# Sequence swaps in a nanobody against a fibulin C-terminal Ig-like domain

The target was a fibulin C-terminal Ig-like domain-containing protein from Panagrolaimus.

Target sequence: MKQCYPMDHFCLGNFTKEIIYQFAAIPTIKKVIKPLDVSKIKVHMSIPFSVEYILDRRNQNHFVVEQKENLGIIKLKAPIIGPAVEIIRLHINTKSRTQTLLAHNVAFIEVHVSRFAF

Starting nanobody, numbered sequentially along the chain: QVQLVESGGGLVQAGGSLRLACIASGRISSRYAMAWFRQAPGKEREFVAAISLSDGSTYYGESVKGRFTISRDNAKNTVYLQMNRLKPEDTAVYFCAALLGLSSPNIIIEVGGFWGQGTQVTVSS

Predicted complex (target, then binder):
Amino acid sequence: MKQCYPMDHFCLGNFTKEIIYQFAAIPTIKKVIKPLDVSKIKVHMSIPFSVEYILDRRNQNHFVVEQKENLGIIKLKAPIIGPAVEIIRLHINTKSRTQTLLAHNVAFIEVHVSRFAF
Amino acid sequence: QVQLVESGGGLVQAGGSLRLACIASGRISSRYAMAWFRQAPGKEREFVAAISLSDGSTYYGESVKGRFTISRDNAKNTVYLQMNRLKPEDTAVYFCAALLGLSSPNIIIEVGGFWGQGTQVTVSS
Repeated sequence: MKQCYPMDHFCLGNFTKEIIYQFAAIPTIKKVIKPLDVSKIKVHMSIPFSVEYILDRRNQNHFVVEQKENLGIIKLKAPIIGPAVEIIRLHINTKSRTQTLLAHNVAFIEVHVSRFAF
Repeated sequence: QVQLVESGGGLVQAGGSLRLACIASGRISSRYAMAWFRQAPGKEREFVAAISLSDGSTYYGESVKGRFTISRDNAKNTVYLQMNRLKPEDTAVYFCAALLGLSSPNIIIEVGGFWGQGTQVTVSS
């Protein structure tokens, strides 16, 4: 977690904001040949920006995040046998054109895996 | 499955007003924000306005601030967009969305939402 410098009033006002919480449901998929979309995240701002999506390490065994411009797509890359609940933690760093960190958010995505296979 | 249906679009002269409505077919969690977006042909979808279902806080895109007002009627599962002093630049398809997002004056995070089909607003000069 980044710390703000003491006199950086913009950083202090925009330091980490939780929460985004999404509920998603998927079936048990016994074989994952091609990564499958689970959730999509997009950042909108009125000024020019860039965004960085960072999947928490604990989620990287079963998930990957692919990025297209400001769109992040969380995909399932390995089987999860239901019934199960997976909590995805996605870090979202929004930066100015000069790479100044404008915001850090943590999205929590609750994924429910059904016992019914597909 | 919750569906969102937009209404109230149409043709209006510049300087005029329209009121859009977004009706939800069922219960939407207070963790959602209801939002309006618009998309003109050949352009990216642009944020217009949002209202938090948890505390009623409202947020506006810079191009519409002071002219548009978002509001909700909890009893009818309906969110409204009052559009005043319309300009030709406001011509677009307007979409309603329910988004799980952290809203702030500067940043809207769109995650895991569902969307209506859109309603056309055309502003003639």

All structures, and the effect of every swap, were computed predictions rather than measurements.

## Trial 1: L100W+S104P+I108L

L100W+S104P+I108L was predicted to stabilize the complex and became the incumbent. In the binder's CDR3 loop, Leu100 had rested against target Tyr21 and Gln22, whereas the larger Trp100 lay against target Ile20. Pro104 gained glancing contact with target Leu102 and Ala103, and Leu108 kept the backbone hydrogen bond to target His44. Better hydrophobic cover or a stiffer loop may have helped, but no swap was tested alone.

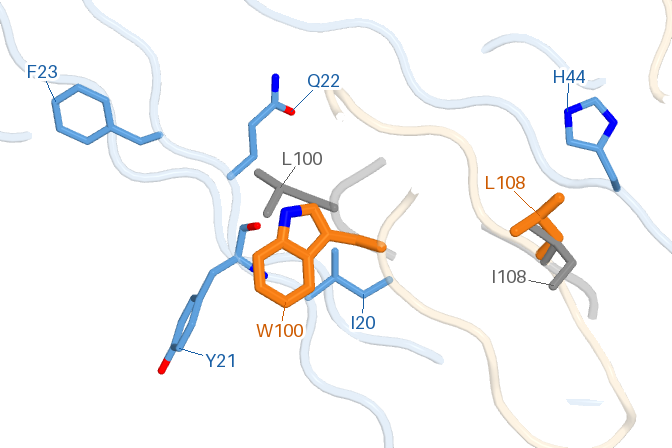
L100W+I108L near target Ile20, Tyr21, Gln22 and His44, with old side chains gray, new ones orange and target residues blue. These views use one predicted model apiece and draw its polar contacts as dashes; the text counts only contacts that most of the models share.

## Trial 2: S103G+P104D+I107L

With S103G+P104D+I107L, predicted affinity decreased, and the incumbent stayed. Binder Ile107 had contacted target Met45 and Thr94, but leucine kept only Met45. Gly103 and Asp104 merely grazed target Lys17, forming no salt bridge. Reduced packing and a looser loop were both plausible causes.

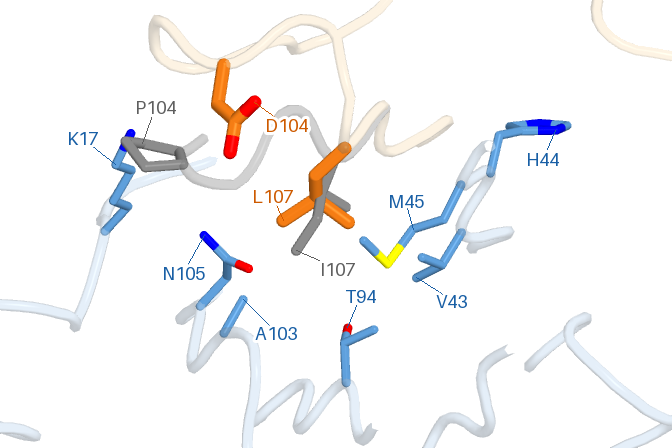
I107L+P104D with target Lys17, Met45 and Thr94.

## Trial 3: Y59E+E110D

Y59E+E110D made the nanobody far more likely to bind, by the model, and was carried forward. In CDR2, Glu59 formed a hydrogen bond to target Ser46, where tyrosine had found no lasting partner. The shorter Asp110 kept the backbone bond to target Lys42 but gave up glutamate's packing against that residue and its hydrogen bond to target His44. The pose shifted, bringing binder Phe47 onto target Ser46 and Trp100 onto target Asn105. This new seating may have outweighed the lost contacts.

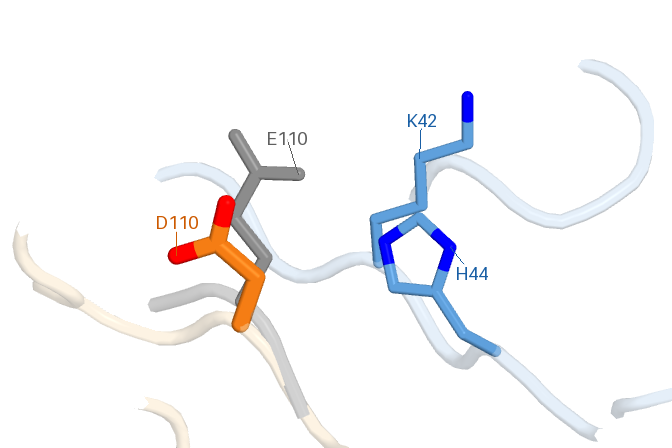
E110D beside target Lys42 and His44.

## Trial 4: E59R+S103D+I109R

Predicted affinity decreased sharply with E59R+S103D+I109R, which was discarded. No reliable pose emerged. In the incumbent, binder Ile109 sat against target Ile92 and Asn105, so arginine probably brought a charge into a partly nonpolar site. The Glu59 bond to target Ser46 was also at risk.

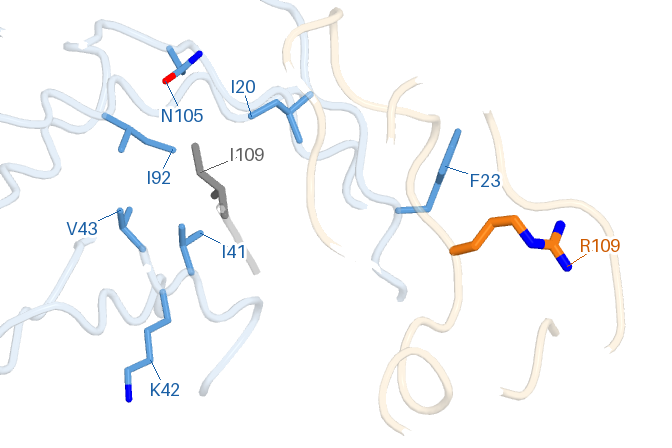
I109R laid onto the incumbent's pose, among target Ile20, Ile92 and Asn105.

## Trial 5: L108I+G112Q

L108I+G112Q was predicted to destabilize the complex greatly and was dropped. The model could not place this variant with confidence. Isoleucine at 108 had supported the backbone bond to target His44 in the starting design, which cast more suspicion on Gln112. Binder Gly112 skimmed target Gln22 and Lys40, perhaps leaving little room for a side chain.

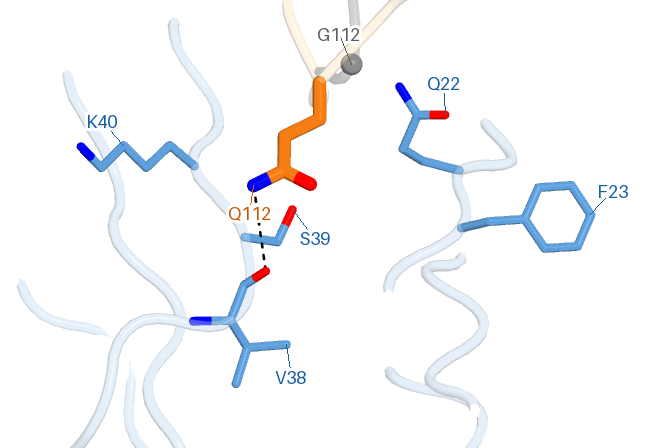
G112Q near target Gln22, Ser39 and Lys40.

## Trial 6: L99D+V111F+G112K

By the model, L99D+V111F+G112K was far less likely to bind, so the incumbent stood. The pose was uncertain, leaving only the old contacts as clues. Binder Val111 had nestled against target Gln22 and Ile41, where phenylalanine may have been too bulky. Lys112 would have put a like charge near target Lys40, while Asp99 replaced a leucine that only brushed target His44.

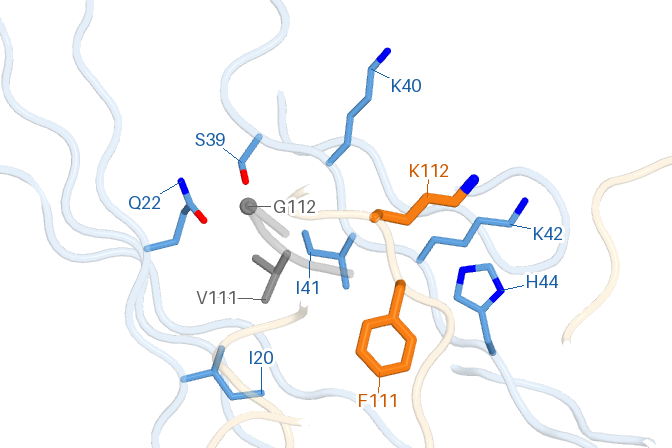
V111F+G112K laid onto the incumbent's pose, with target Gln22, Lys40 and Ile41.

## Trial 7: E59D+S103G+D110S

E59D+S103G+D110S brought a large decrease in predicted affinity and was not kept. The binder found no dependable placement. Asp59 may have fallen short of target Ser46, and Gly103 may have loosened the loop. Binder Asp110 had bonded to target Lys42 through its backbone, which serine could also do, so that contact did not explain the loss.

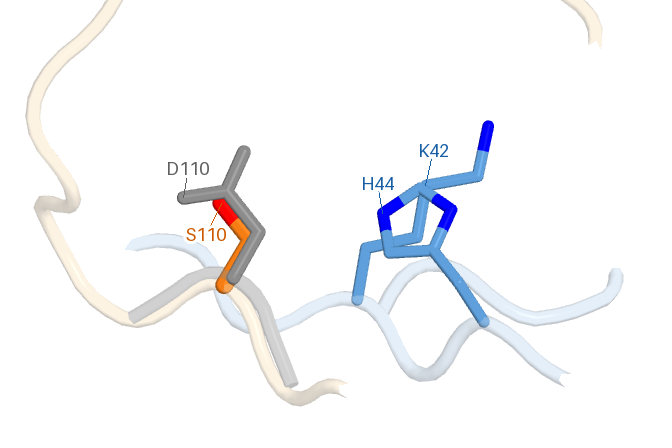
D110S next to target Lys42 and His44.

## Trial 8: P104I+I109V

P104I+I109V was predicted to destabilize the complex strongly and was set aside. Neither residue at 104 held a steady contact. Binder Val109, one carbon smaller than isoleucine, touched target Ile20 instead of Ile92 and Asn105. Binder Leu102 also replaced Trp100 against target Asn105. Valine may have underfilled its site, although losing the rigid proline could have mattered too.

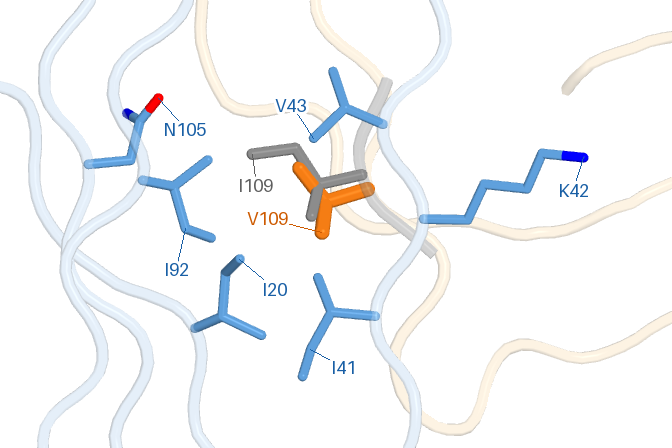
I109V among target Ile20, Ile92 and Asn105.

## Trial 9: E59N+D110L+V111Y

After E59N+D110L+V111Y, the nanobody was much less likely to bind, by the model, and the incumbent remained. No trustworthy pose was found. As in trial 6, an aromatic ring at binder position 111 may have crowded target Gln22 and Ile41. The other swaps removed a negative charge near target Lys42 and altered the hydrogen-bond partner of target Ser46.

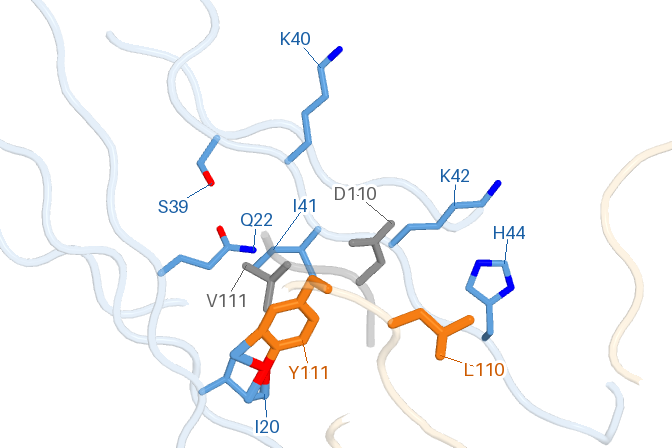
V111Y+D110L with target Gln22, Ile41 and Lys42.

## Trial 10: E59Y+L108I+D110E

E59Y+L108I+D110E, a return to three starting residues, greatly decreased predicted affinity and was rejected. Both backbone bonds survived, and Glu110 regained its side-chain contacts with target Lys42 and His44. However, Tyr59 lost the bond to target Ser46, and the pose shifted, parting binder Phe47 from target Ser46 and Trp100 from target Asn105. This mirrored trial 3, suggesting that overall seating mattered more than extra contacts at 110.

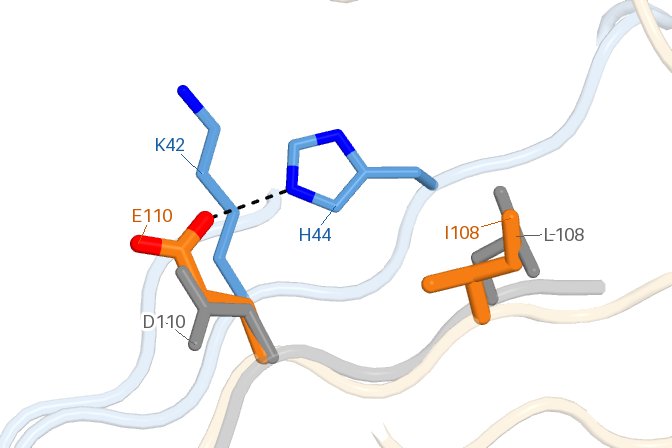
D110E+L108I alongside target Lys42 and His44.

## Trial 11: D55L+P104I+I109L

The model judged D55L+P104I+I109L far less likely to bind, and it was dropped. Its placement was unresolved. Of the binder residues replaced, only Ile109 had held steady contacts, with target Ile92 and Asn105. Leucine is similarly hydrophobic but branches differently, so shape may have mattered. However, P104I was shared with trial 8 and could have contributed to both losses.

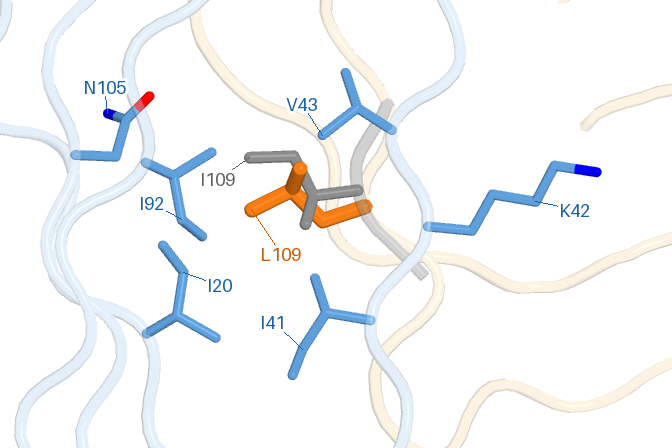
I109L amid target Ile20, Ile92 and Asn105.

## Trial 12: S54K+L108F+I109E

S54K+L108F+I109E was predicted to destabilize the complex severely, leaving the incumbent in place. There was no convincing pose to inspect. Binder Ser54 had lacked a steady partner, and Leu108 had bonded to target His44 through its backbone. The likeliest cost was therefore burying Glu109 near target Ile92, echoing the opposite charge in trial 4.

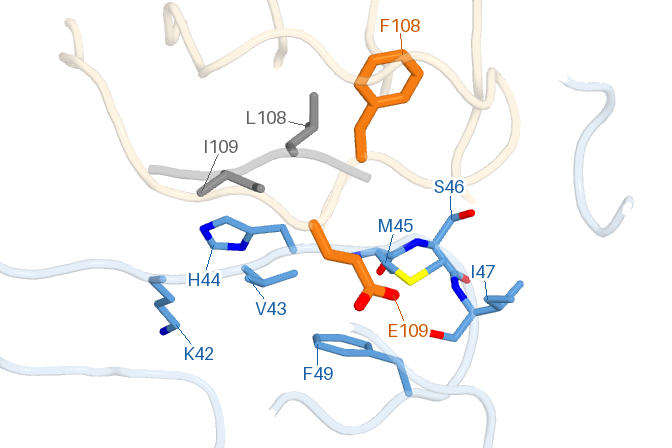
I109E+L108F laid onto the incumbent's pose, near target Lys42, Val43 and His44.

## Trial 13: L53W+E59W+V111I

Predicted affinity increased with L53W+E59W+V111I, which became the incumbent. Binder Ile111 kept valine's contacts with target Gln22 and Ile41 and also reached target Ile20 and Ile109. Nearby, binder Ile107 gained contact with target Val43. In CDR2, Trp53 made no lasting contact and Trp59 only grazed target Ser46, so the Glu59 hydrogen bond was dispensable here. Fuller aliphatic packing at 111 was the most plausible benefit, though it was not isolated.

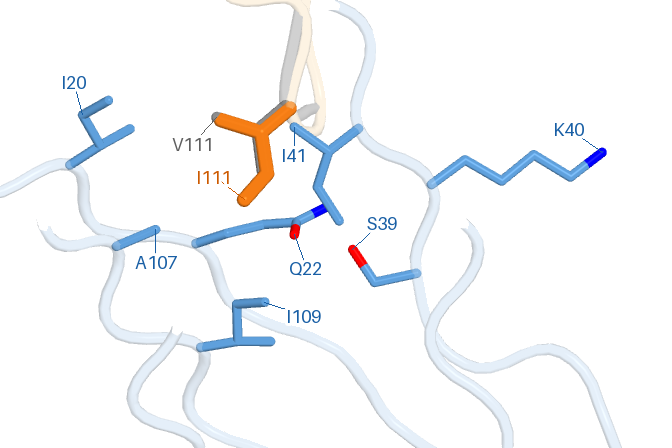
V111I with target Ile20, Gln22, Ile41 and Ile109.

## Trial 14: N106S+G112S

N106S+G112S decreased predicted affinity steeply and was not retained. Like asparagine, Ser106 lightly touched target His44, Met45 and Ser46. Ser112 lost glycine's faint contact with target Gln22 and Lys40, and binder Ile107 left target Val43. These modest changes hardly explained so large a loss; the loop may have needed glycine's backbone freedom.

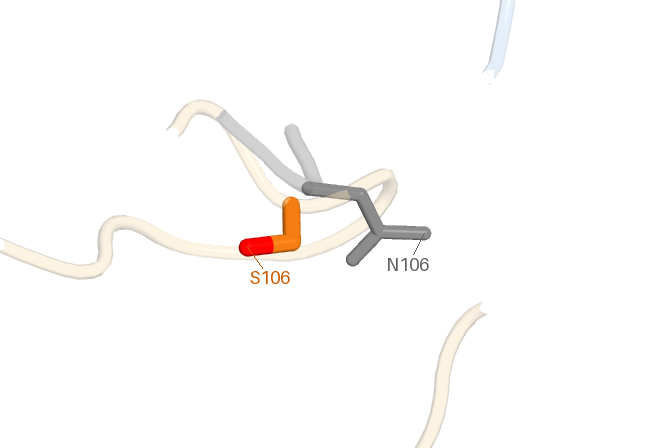
N106S, with no target residue close enough to be drawn.

## Trial 15: L102E+P105R+L108M

L102E+P105R+L108M was less likely to bind, by the model, and the incumbent held. Binder Pro105 had lain against target Met45, whereas Arg105 bonded to the backbone of target Phe15 and leaned on target Ala103. Met108 kept the backbone bond to target His44 and added packing there, while Glu102, like leucine, only skimmed target Asn105. The new contacts may not have repaid the loss of proline's rigidity and nonpolar fit.

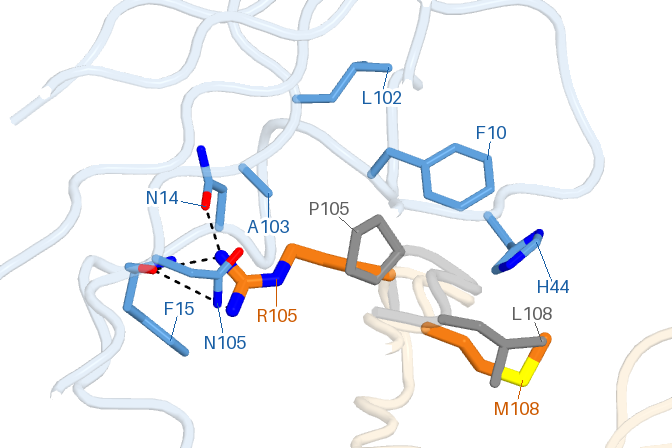
P105R+L108M near target Phe15, His44 and Ala103.

## The design carrying L53W+Y59W+L100W+S104P+I108L+E110D+V111I

The best design came from trial 13 and built on trials 1 and 3. Its interface was confidently modelled, and its predicted affinity was far above that of the start.

Final sequence: QVQLVESGGGLVQAGGSLRLACIASGRISSRYAMAWFRQAPGKEREFVAAISWSDGSTWYGESVKGRFTISRDNAKNTVYLQMNRLKPEDTAVYFCAALWGLSPPNILIDIGGFWGQGTQVTVSS

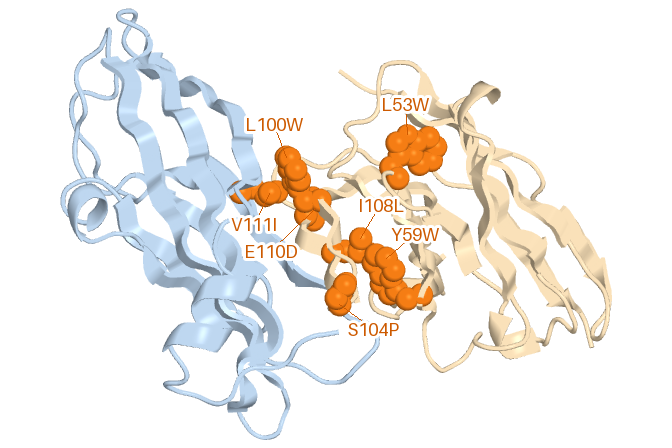
The final complex, with the target pale blue, the binder pale orange and side chains that differ from the start as orange spheres.

The predictions favored a CDR3 that paired with a target strand, through backbone bonds from binder Leu108 to target His44 and from binder Asp110 to target Lys42. Three binder isoleucines alternated with these residues: Ile107 against target Val43, Met45 and Thr94; Ile109 against target Ile20, Ile92 and Asn105; and Ile111 against target Ile20, Gln22, Ile41 and Ile109. Around them, binder Trp100 and Pro105 covered target Ile20 and Met45, while framework Phe37 and Phe47 met target His44 and Ser46.

Because swaps always came in groups, individual preferences remained inferences. On balance, the predictions favored isoleucine at binder positions 107, 109 and 111, aspartate at 110, glycine at 112 and prolines at 104 and 105. They disfavored a charged or reshaped side chain at 109, an aromatic ring at 111, and every side chain tried at 112.